# Nanobody substitutions at a strand-and-loop site on 5-hydroxyisourate hydrolase

This site on a hymenopteran 5-hydroxyisourate hydrolase mixes hydrophobic side chains with acidic and basic ones, spread over strands and loops. A binder must cover the nonpolar surface without leaving buried charges or backbone groups unpaired. The structures and binding outcomes described here are computed estimates, not measurements.

Target sequence: MTFLLLHMSTSVIKEKLSITTHVLDTSRGRPADGLFVCLYKFENNKWIFLKESTTDSNGRCQNLLQDIQENPGSGRFKIEFRVNDYFKRIATAFMYPMIDVMFDVQHPNEHYHIPLLLNPFGYTTYRGS

Starting nanobody: EVQLVESGGGLVQPGGSLRLSCAASGFEIKEDFMSWVRQAPGKGLEWIGRILRYGYTSYNPSLKSLVTISRDNSKNTLYLQMNSLRAEDTATYYCAKSPSESRRPYDIKNFDYWGQGTTVTVSS

Predicted structure:
């Protein structure tokens, strides 16, 4: 009786991996609006494209996995920031055509926030909250 | 060897619905990037939409309300559901795949395998 109830209860609670980002243009002190990002997962010695998105007016992607039907699980991910299109749109000289940030997900039911502090010739990233 | 075989085309009246199938062999459809593309008579190729690993779908914005892409992994088959068909939807419809390592799996120029196509005619 008890093990049957535990089996049924595990199918009711679903916590999903979430991956978010926030891009701040530190040369302007403003969010980087409309910046293209791509999410990849490393599988079988290859980077597998999962999703593309753009940052909103606050420089955020709310959840890069929200439209993905199957949980990709733990593993190595990367967010690719297409900063060249952003800087071209605002007519600013820049050094990086794109910025790839790789990170490992060990707990595939947690929230991973990977912000980017961006200027035309430098960037900083870390695990945020 | 990779093969893609479309089926389900034919004559349909305006306002009708049709489901196309693409049977795949030589690879597992869930692991690669699959697209539907169409070509109206005398026109260029038009990308319809895609389904990627883990089931992410995206569509050509002009067609998004008319089409749904799905798959059945146990049958290794891709589907295109089309609704509210119009005469301008008359075309040959192809399924295609991109390599699993493609950085631009939605770019038609990067599709490495194509089906033979199935023809849909929307006419009274």
């Amino acid at each position: 009786m008890t093990f049957l109830l535990l089996h049924m209860s595990t199918s009711v609670i679903k916590e999903k991996l979430s991956i978010t980002t926030h891009v701040l243009d530190t040369s302007r002190g403003r969010p980087a609006d409309g910046l293209f990002v791509c999410l990849y997962k490393f599988e079988n010695n290859k980077w597998i494209f999962l999703k593309e998105s753009t940052t909103d007016s606050n420089g955020r992607c709310q959840n890069l996995l929200q439209d993905i039907q199957e949980n990709p699980g733990s593993g190595r991910f990367k967010i690719e920031f297409r900063v060249n299109d952003y800087f071209k749109r605002i007519a600013t000289a820049f050094m990086y055509p794109m910025i790839d940030v790789m990170f490992d997900v060990q707990h595939p039911n947690e929230h991973y926030h990977i912000p980017l502090l961006l200027n035309p010739f430098g960037y900083t990233t870390y695990r945020g909250s | 060897e990779v093969q893609l075989v479309e089926s389900g085309g034919g004559l349909v009246q305006p306002g009708g619905s049709l489901r196309l199938s693409c049977a795949a062999s030589g690879f597992e459809i869930k692991e690669d990037f699959m697209s539907w593309v169409r070509q109206a008579p005398g026109k260029g190729l038009e990308w319809i939409g895609r389904i990627l690993r883990y089931g992410y779908t995206s569509y050509n914005p002009s067609l998004k309300s008319l089409v749904t892409i799905s798959r059945d992994n146990s049958k290794n088959t891709l589907y295109l559901q089309m609704n509210s068909l119009r005469a301008e939807d008359t075309a040959t419809y192809y399924c295609a795949k991109s390599p699993s390592e493609s950085r631009r799996p939605y770019d038609i120029k990067n599709f490495d395998y194509w089906g033979q196509g199935t023809t849909v005619t929307v006419s009274s």

Numbering is sequential along each chain and follows no antibody scheme. Each round modifies the parent, the best design so far. Substituted residues always belong to the binder, whose binding loops are CDR1, CDR2 and CDR3.

## Round 1: Leu52Asp, Ser100Gly, Arg104Glu, Tyr106Ser

This variant has aspartate in place of Leu52, glycine in place of Ser100, glutamate in place of Arg104 and serine in place of Tyr106. Leu52 and Ser100 rest against target Phe49 and Ile48, respectively, Arg104 lies near target Arg82, and Tyr106 has no stable partner.

Carrying these substitutions, the binder is predicted to attach less firmly. No reliable binding geometry emerges, but placing a charge against an aromatic ring may contribute.

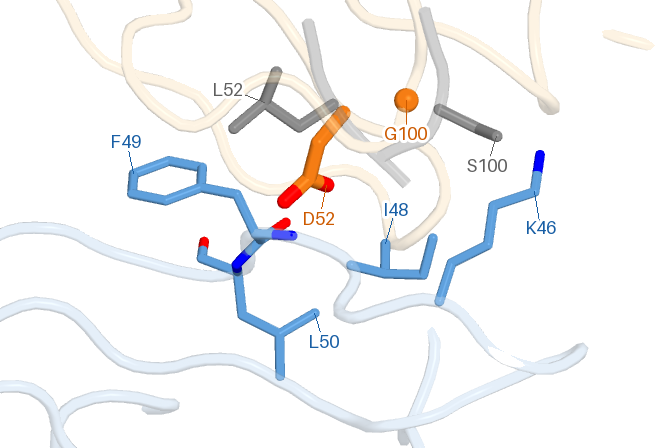
Aspartate in place of Leu52 and glycine in place of Ser100, with old side chains gray, new ones orange, and target Lys46, Ile48, Phe49 and Leu50 blue. Only one of the repeated predictions is pictured each time, with dashes for its possible hydrogen bonds; the text goes by what most predictions agree on, which may be fewer bonds.

## Round 2: Leu52Ala, Arg53Val

CDR2 takes alanine in place of Leu52 and valine in place of Arg53. Leu52 contacts target Phe49, while Arg53 lies against target Ile48 and forms a salt bridge with Glu43.

In predicted binding, the variant is roughly on par with the parent, which is kept. Its placement is uncertain, so the tolerance goes unexplained.

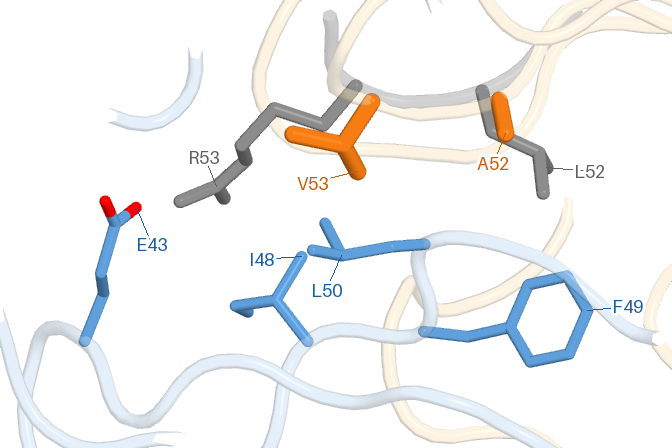
Valine in place of Arg53 and alanine in place of Leu52, near target Glu43, Ile48 and Phe49.

## Round 3: Tyr56Val, Glu101Ser

Valine stands in place of Tyr56, which covers target Lys51, Asp67 and Ile68, and serine in place of Glu101, which pairs with target Lys46.

Predicted affinity stays about the same, and the parent remains. The new contacts are unresolved, but the result suggests that neither original side chain is essential.

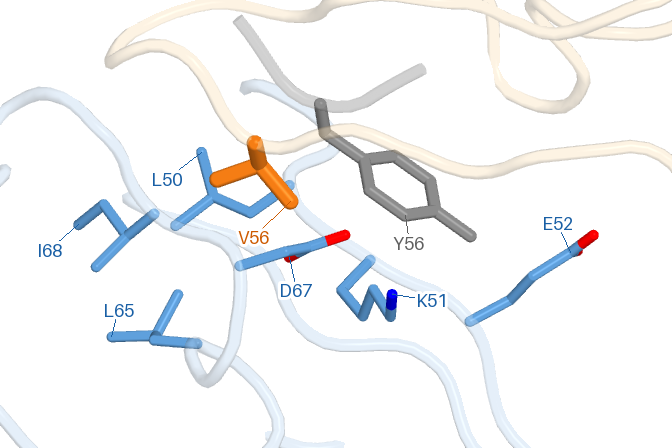
Valine in place of Tyr56, near target Lys51, Asp67 and Ile68.

## Round 4: Tyr54Val, Pro105Leu

This round puts valine in place of Tyr54 and leucine in place of Pro105, which has no lasting target contact. Tyr54, in CDR2, hydrogen-bonds to target Glu43, nestles among Leu50, Ile68, Glu70 and Pro72, and forms backbone hydrogen bonds with Gln69 and Glu70.

The substitutions compromise predicted affinity and are dropped. The complex is uncertain, though valine is probably too short to fill the tyrosine's space.

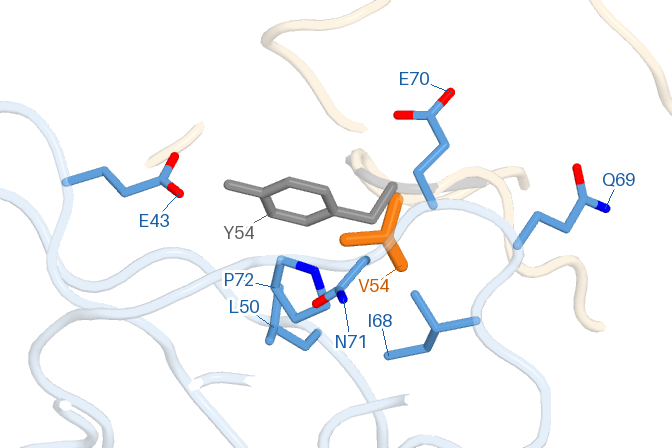
Valine in place of Tyr54, overlaid on the parent's pose near target Glu43, Leu50 and Pro72.

## Round 5: Ser100Asp, Ser102Val

CDR3 receives aspartate in place of Ser100, which contacts target Ile48, and valine in place of Ser102, which grazes target Phe49.

With both, the binder is expected to attach about as firmly, and the parent stays. No dependable structure shows how either is accommodated.

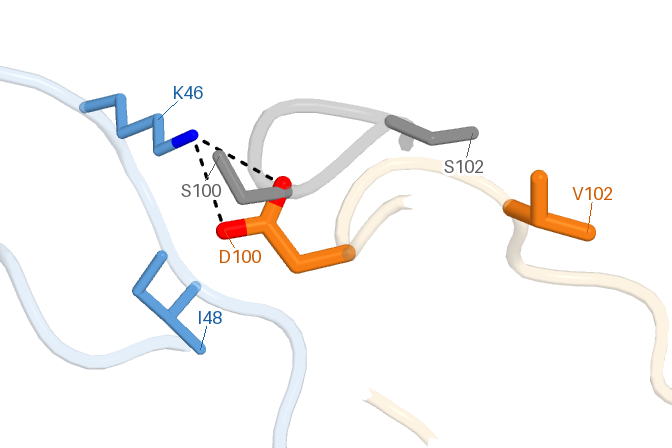
Aspartate in place of Ser100 and valine in place of Ser102, with target Lys46 and Ile48.

## Round 6: Tyr54His, Arg104Asp

Histidine goes in place of Tyr54, which spans target Glu43 and the loop around Glu70, and aspartate in place of Arg104, near target Arg82.

As a binder, the variant is predicted to be inferior to the parent and is set aside. It has no trustworthy pose, but losing the tyrosine's fit may outweigh any relief of repulsion between the arginines.

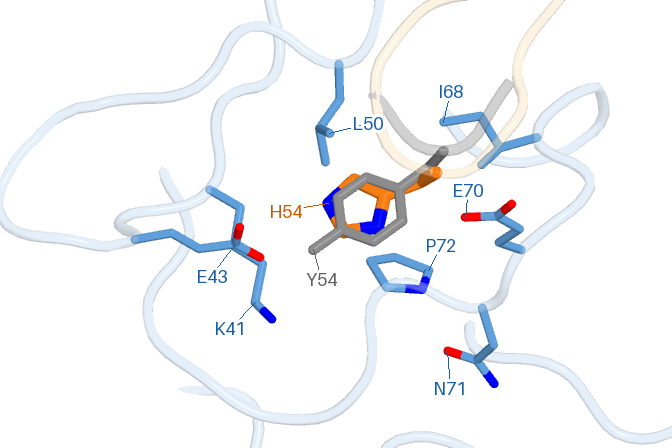
Histidine in place of Tyr54, near target Glu43, Leu50 and Glu70.

## Round 7: Glu101Ser, Arg104Tyr

The variant has serine in place of Glu101, the salt-bridge partner of target Lys46, and tyrosine in place of Arg104, the neighbor of target Arg82.

Computed affinity is essentially unchanged, and the parent is retained. Ser101 still touches target Lys46 without the charge pairing, and Tyr104 brushes target Arg82. Lost attraction and lost repulsion may cancel, or both may be minor.

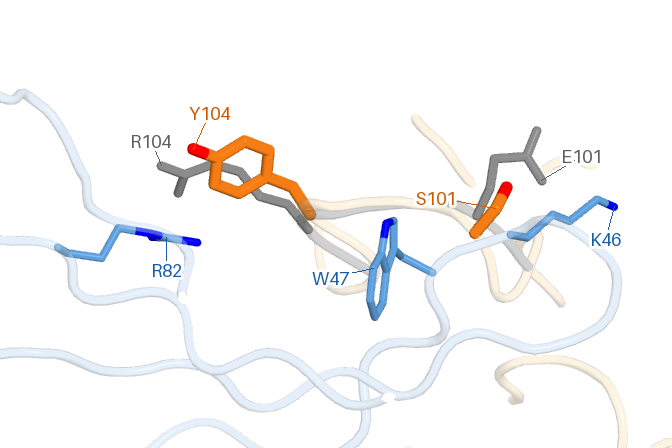
Serine in place of Glu101 and tyrosine in place of Arg104, with target Lys46, Trp47 and Arg82.

## Round 8: Phe33Gln, Ser100Pro, Glu101Ser, Ser102Val

CDR1 takes glutamine in place of Phe33, which lies against target Phe49. CDR3 takes proline in place of Ser100, serine in place of Glu101 and valine in place of Ser102. Those three originally meet target Ile48, Lys46 and, faintly, Phe49.

The combination greatly boosts predicted affinity and becomes the parent. Pro100 rests on target Ile48 and gains a backbone hydrogen bond with Phe49, while the other new residues make only glancing contacts. Binder Tyr56 gains a hydrogen bond to the backbone of target Glu52, and binder Tyr54 loses its packing against target Ile68. Proline's rigid ring may position its carbonyl to pair with the target strand, although no substitution is tested alone.

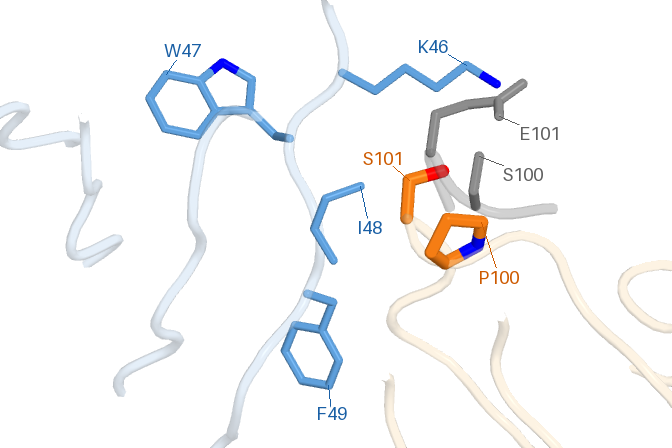
Proline in place of Ser100 and serine in place of Glu101, beside target Lys46 through Phe49.

## Round 9: Ile51Ser, Tyr54Lys, Tyr56Ala, Arg103Asp

This round puts serine in place of Ile51, lysine in place of Tyr54, alanine in place of Tyr56 and aspartate in place of Arg103. Ile51 skims target Gln69, both tyrosines bridge target strand and loop residues, and Arg103 lies across target Cys38, Phe49 and Arg82.

So altered, the binder is predicted to attach far less firmly, and the parent stands. No pose is reliable, but removing both aromatic rings and the long arginine plausibly costs much of the packing.

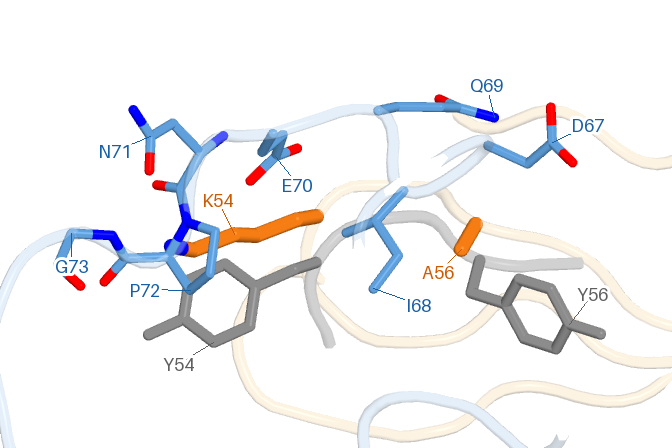
Lysine in place of Tyr54 and alanine in place of Tyr56, overlaid on the parent's pose beside target Asp67 through Gly73.

## Round 10: Tyr56His, Arg103Thr

Histidine stands in place of Tyr56, which covers target Lys51, Asp67 and Ile68, and threonine in place of Arg103, which covers target Cys38, Phe49 and Arg82.

In modelled binding, the variant is inferior to the parent and is dropped. His56 keeps target Lys51 and hydrogen-bonds to Asp67, but loses Ile68 and the Glu52 backbone bond. Thr103 keeps target Phe49 and hydrogen-bonds to Tyr40. The new bonds may not compensate for threonine's shorter reach.

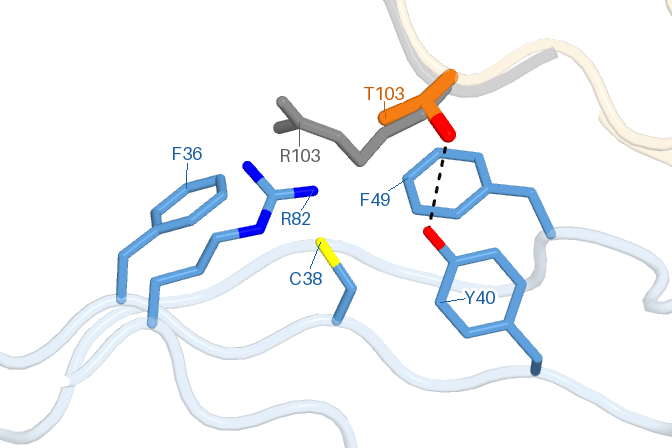
Threonine in place of Arg103, with target Cys38, Tyr40, Phe49 and Arg82.

## Round 11: Gln33Val, Leu52Tyr, Tyr54Asp, Arg103Tyr

The variant has valine in place of Gln33, aspartate in place of Tyr54, and tyrosine in place of both Leu52 and Arg103. Tyr54 hydrogen-bonds to target Glu43, and the others touch target Phe49, Gln33 only lightly.

Predicted affinity falls sharply, and the parent is kept. The geometry is unresolved, but aspartate near target Glu43 and Glu70 is a likely source of repulsion.

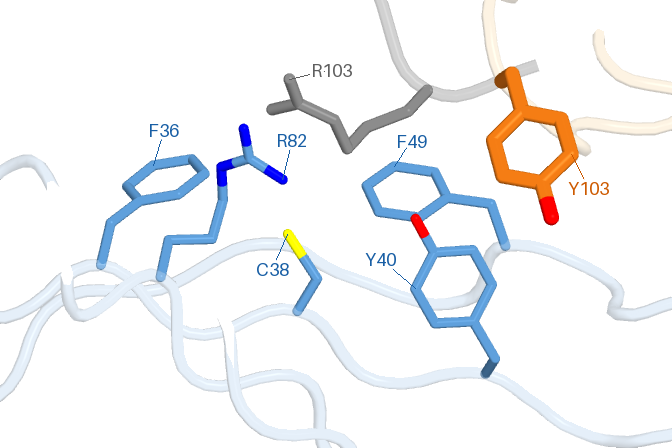
Tyrosine in place of Arg103, overlaid on the parent's pose near target Cys38, Phe49 and Arg82.

## Round 12: Lys30Arg, Pro99Asp

Arginine goes in place of Lys30 in CDR1, and aspartate in place of Pro99 in CDR3. Neither original residue consistently touches the target.

The pair boosts predicted affinity and is carried forward. Arg30 forms a salt bridge with target Glu70, and Asp99 with target Lys46. Charge complementarity probably explains the gain, though each bridge's share is unknown.

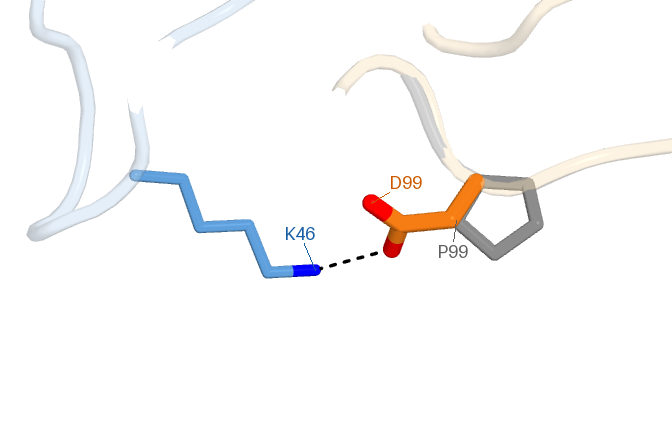
Aspartate in place of Pro99, beside target Lys46.

## Round 13: Leu52Phe, Tyr54Phe

Phenylalanine stands in place of both Leu52, which contacts target Phe49 and Leu50, and Tyr54, which hydrogen-bonds to target Glu43.

Carrying both, the binder is expected to attach far less firmly, and neither is kept. Phe52 retains only target Phe49. Phe54 keeps its backbone bonds and gains target Lys41, but loses Glu43 and Ile68. The missing hydroxyl may be responsible, as may the bulkier ring at position 52.

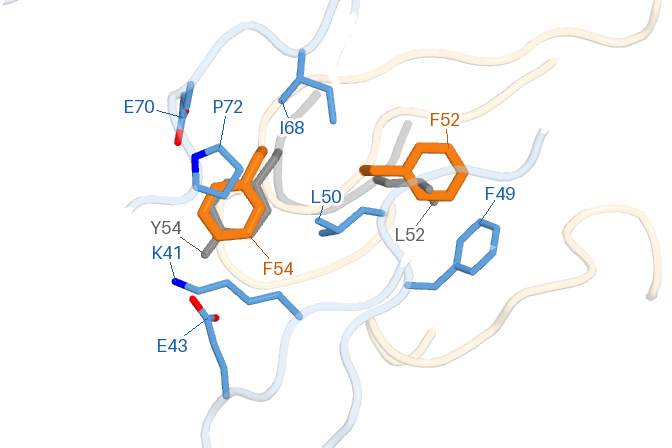
Phenylalanine in place of Tyr54 and Leu52, with target Lys41, Glu43, Phe49 and Leu50.

## Round 14: Ile29Leu, Phe111Met

This round puts leucine in place of Ile29 in CDR1 and methionine in place of Phe111 in CDR3. Neither original residue has a persistent target partner.

For predicted binding, the variant is about level with the parent, which stays. The new residues also remain off the interface, presumably explaining the result.

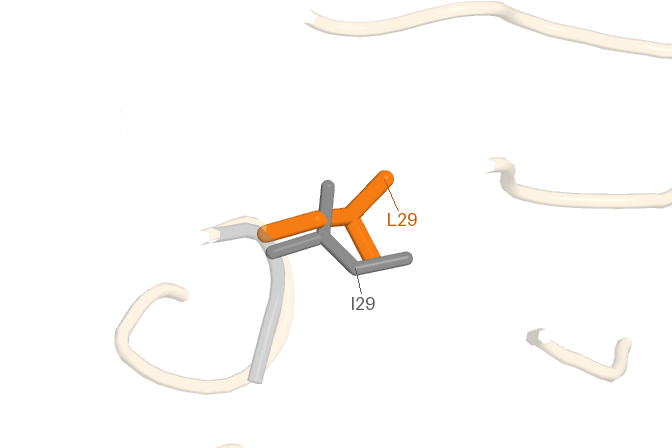
Leucine in place of Ile29, with no target residue close enough to draw.

## Round 15: Tyr56Gly, Pro105Gly

Glycine goes in place of both Tyr56, which lies against target Lys51, Asp67 and Ile68, and Pro105, which makes no regular contact.

Predicted affinity goes up, and both are adopted. Gly56 only grazes target Asp67, Ile68 and Gln69, Gly105 gains no partner, and binder Tyr54 stops packing against target Glu43 while keeping the hydrogen bond. These contacts do not explain the gain, though glycine might let the loops settle with less strain.

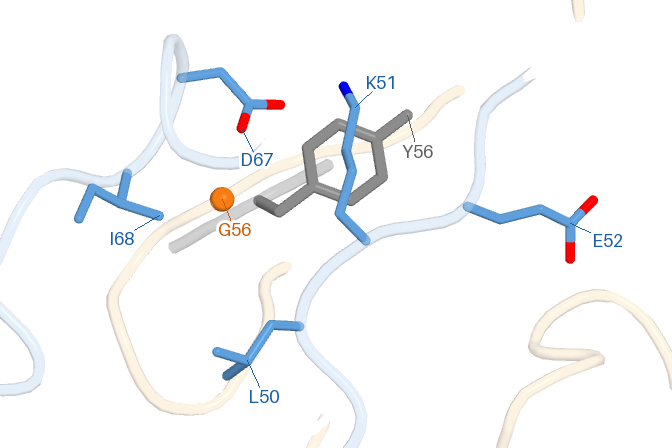
Glycine in place of Tyr56, near target Lys51, Asp67 and Ile68.

## The resulting design

The best design combines rounds 8, 12 and 15, carrying Arg30, Gln33, Gly56, Asp99, Pro100, Ser101, Val102 and Gly105. It is predicted to bind far better than the start, with a confidently modelled interface.

Final sequence: EVQLVESGGGLVQPGGSLRLSCAASGFEIREDQMSWVRQAPGKGLEWIGRILRYGGTSYNPSLKSLVTISRDNSKNTLYLQMNSLRAEDTATYYCAKSDPSVRRGYDIKNFDYWGQGTTVTVSS

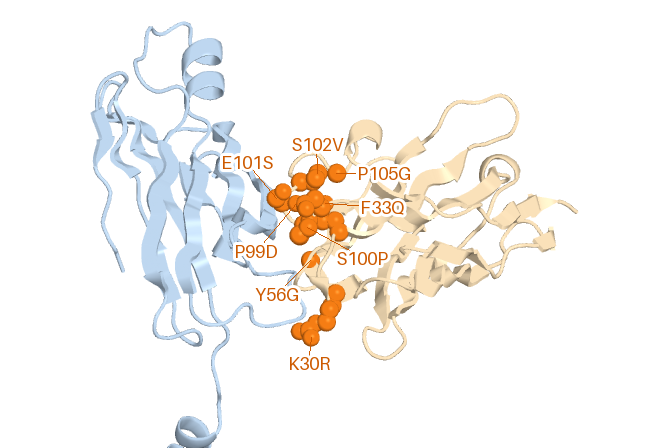
The final complex, with the target pale blue, the binder pale orange and side chains that differ from the start as orange spheres.

## What this target wants from a binder

The predictions favor covering target Ile48, Phe49 and Leu50 while pairing nearby backbone groups. Binder Arg50 and Leu52 contact target Phe49, and proline at binder position 100 combines nonpolar packing with a backbone hydrogen bond. Tyrosine suits binder position 54, offering a ring for target Leu50 and Pro72 and a hydroxyl for Glu43, while its backbone and that of binder Gly55 engage the target loop.

Complementary charges surround this core. Binder Arg53 pairs with target Glu43, and binder Asp99 with target Lys46. The long binder Arg103 covers target Cys38 and Phe49 and pairs with Glu52, despite the nearby Arg82. The salt bridge from binder Arg30 is not among the final contacts, and binder position 56 needs no large side chain.

The predictions disfavor replacing binder Tyr54 or Arg103. Every variant that does so has weaker predicted binding, although each also carries other substitutions. With the same caveat, aspartate or an aromatic ring at binder position 52, and an acid at 104, are best avoided.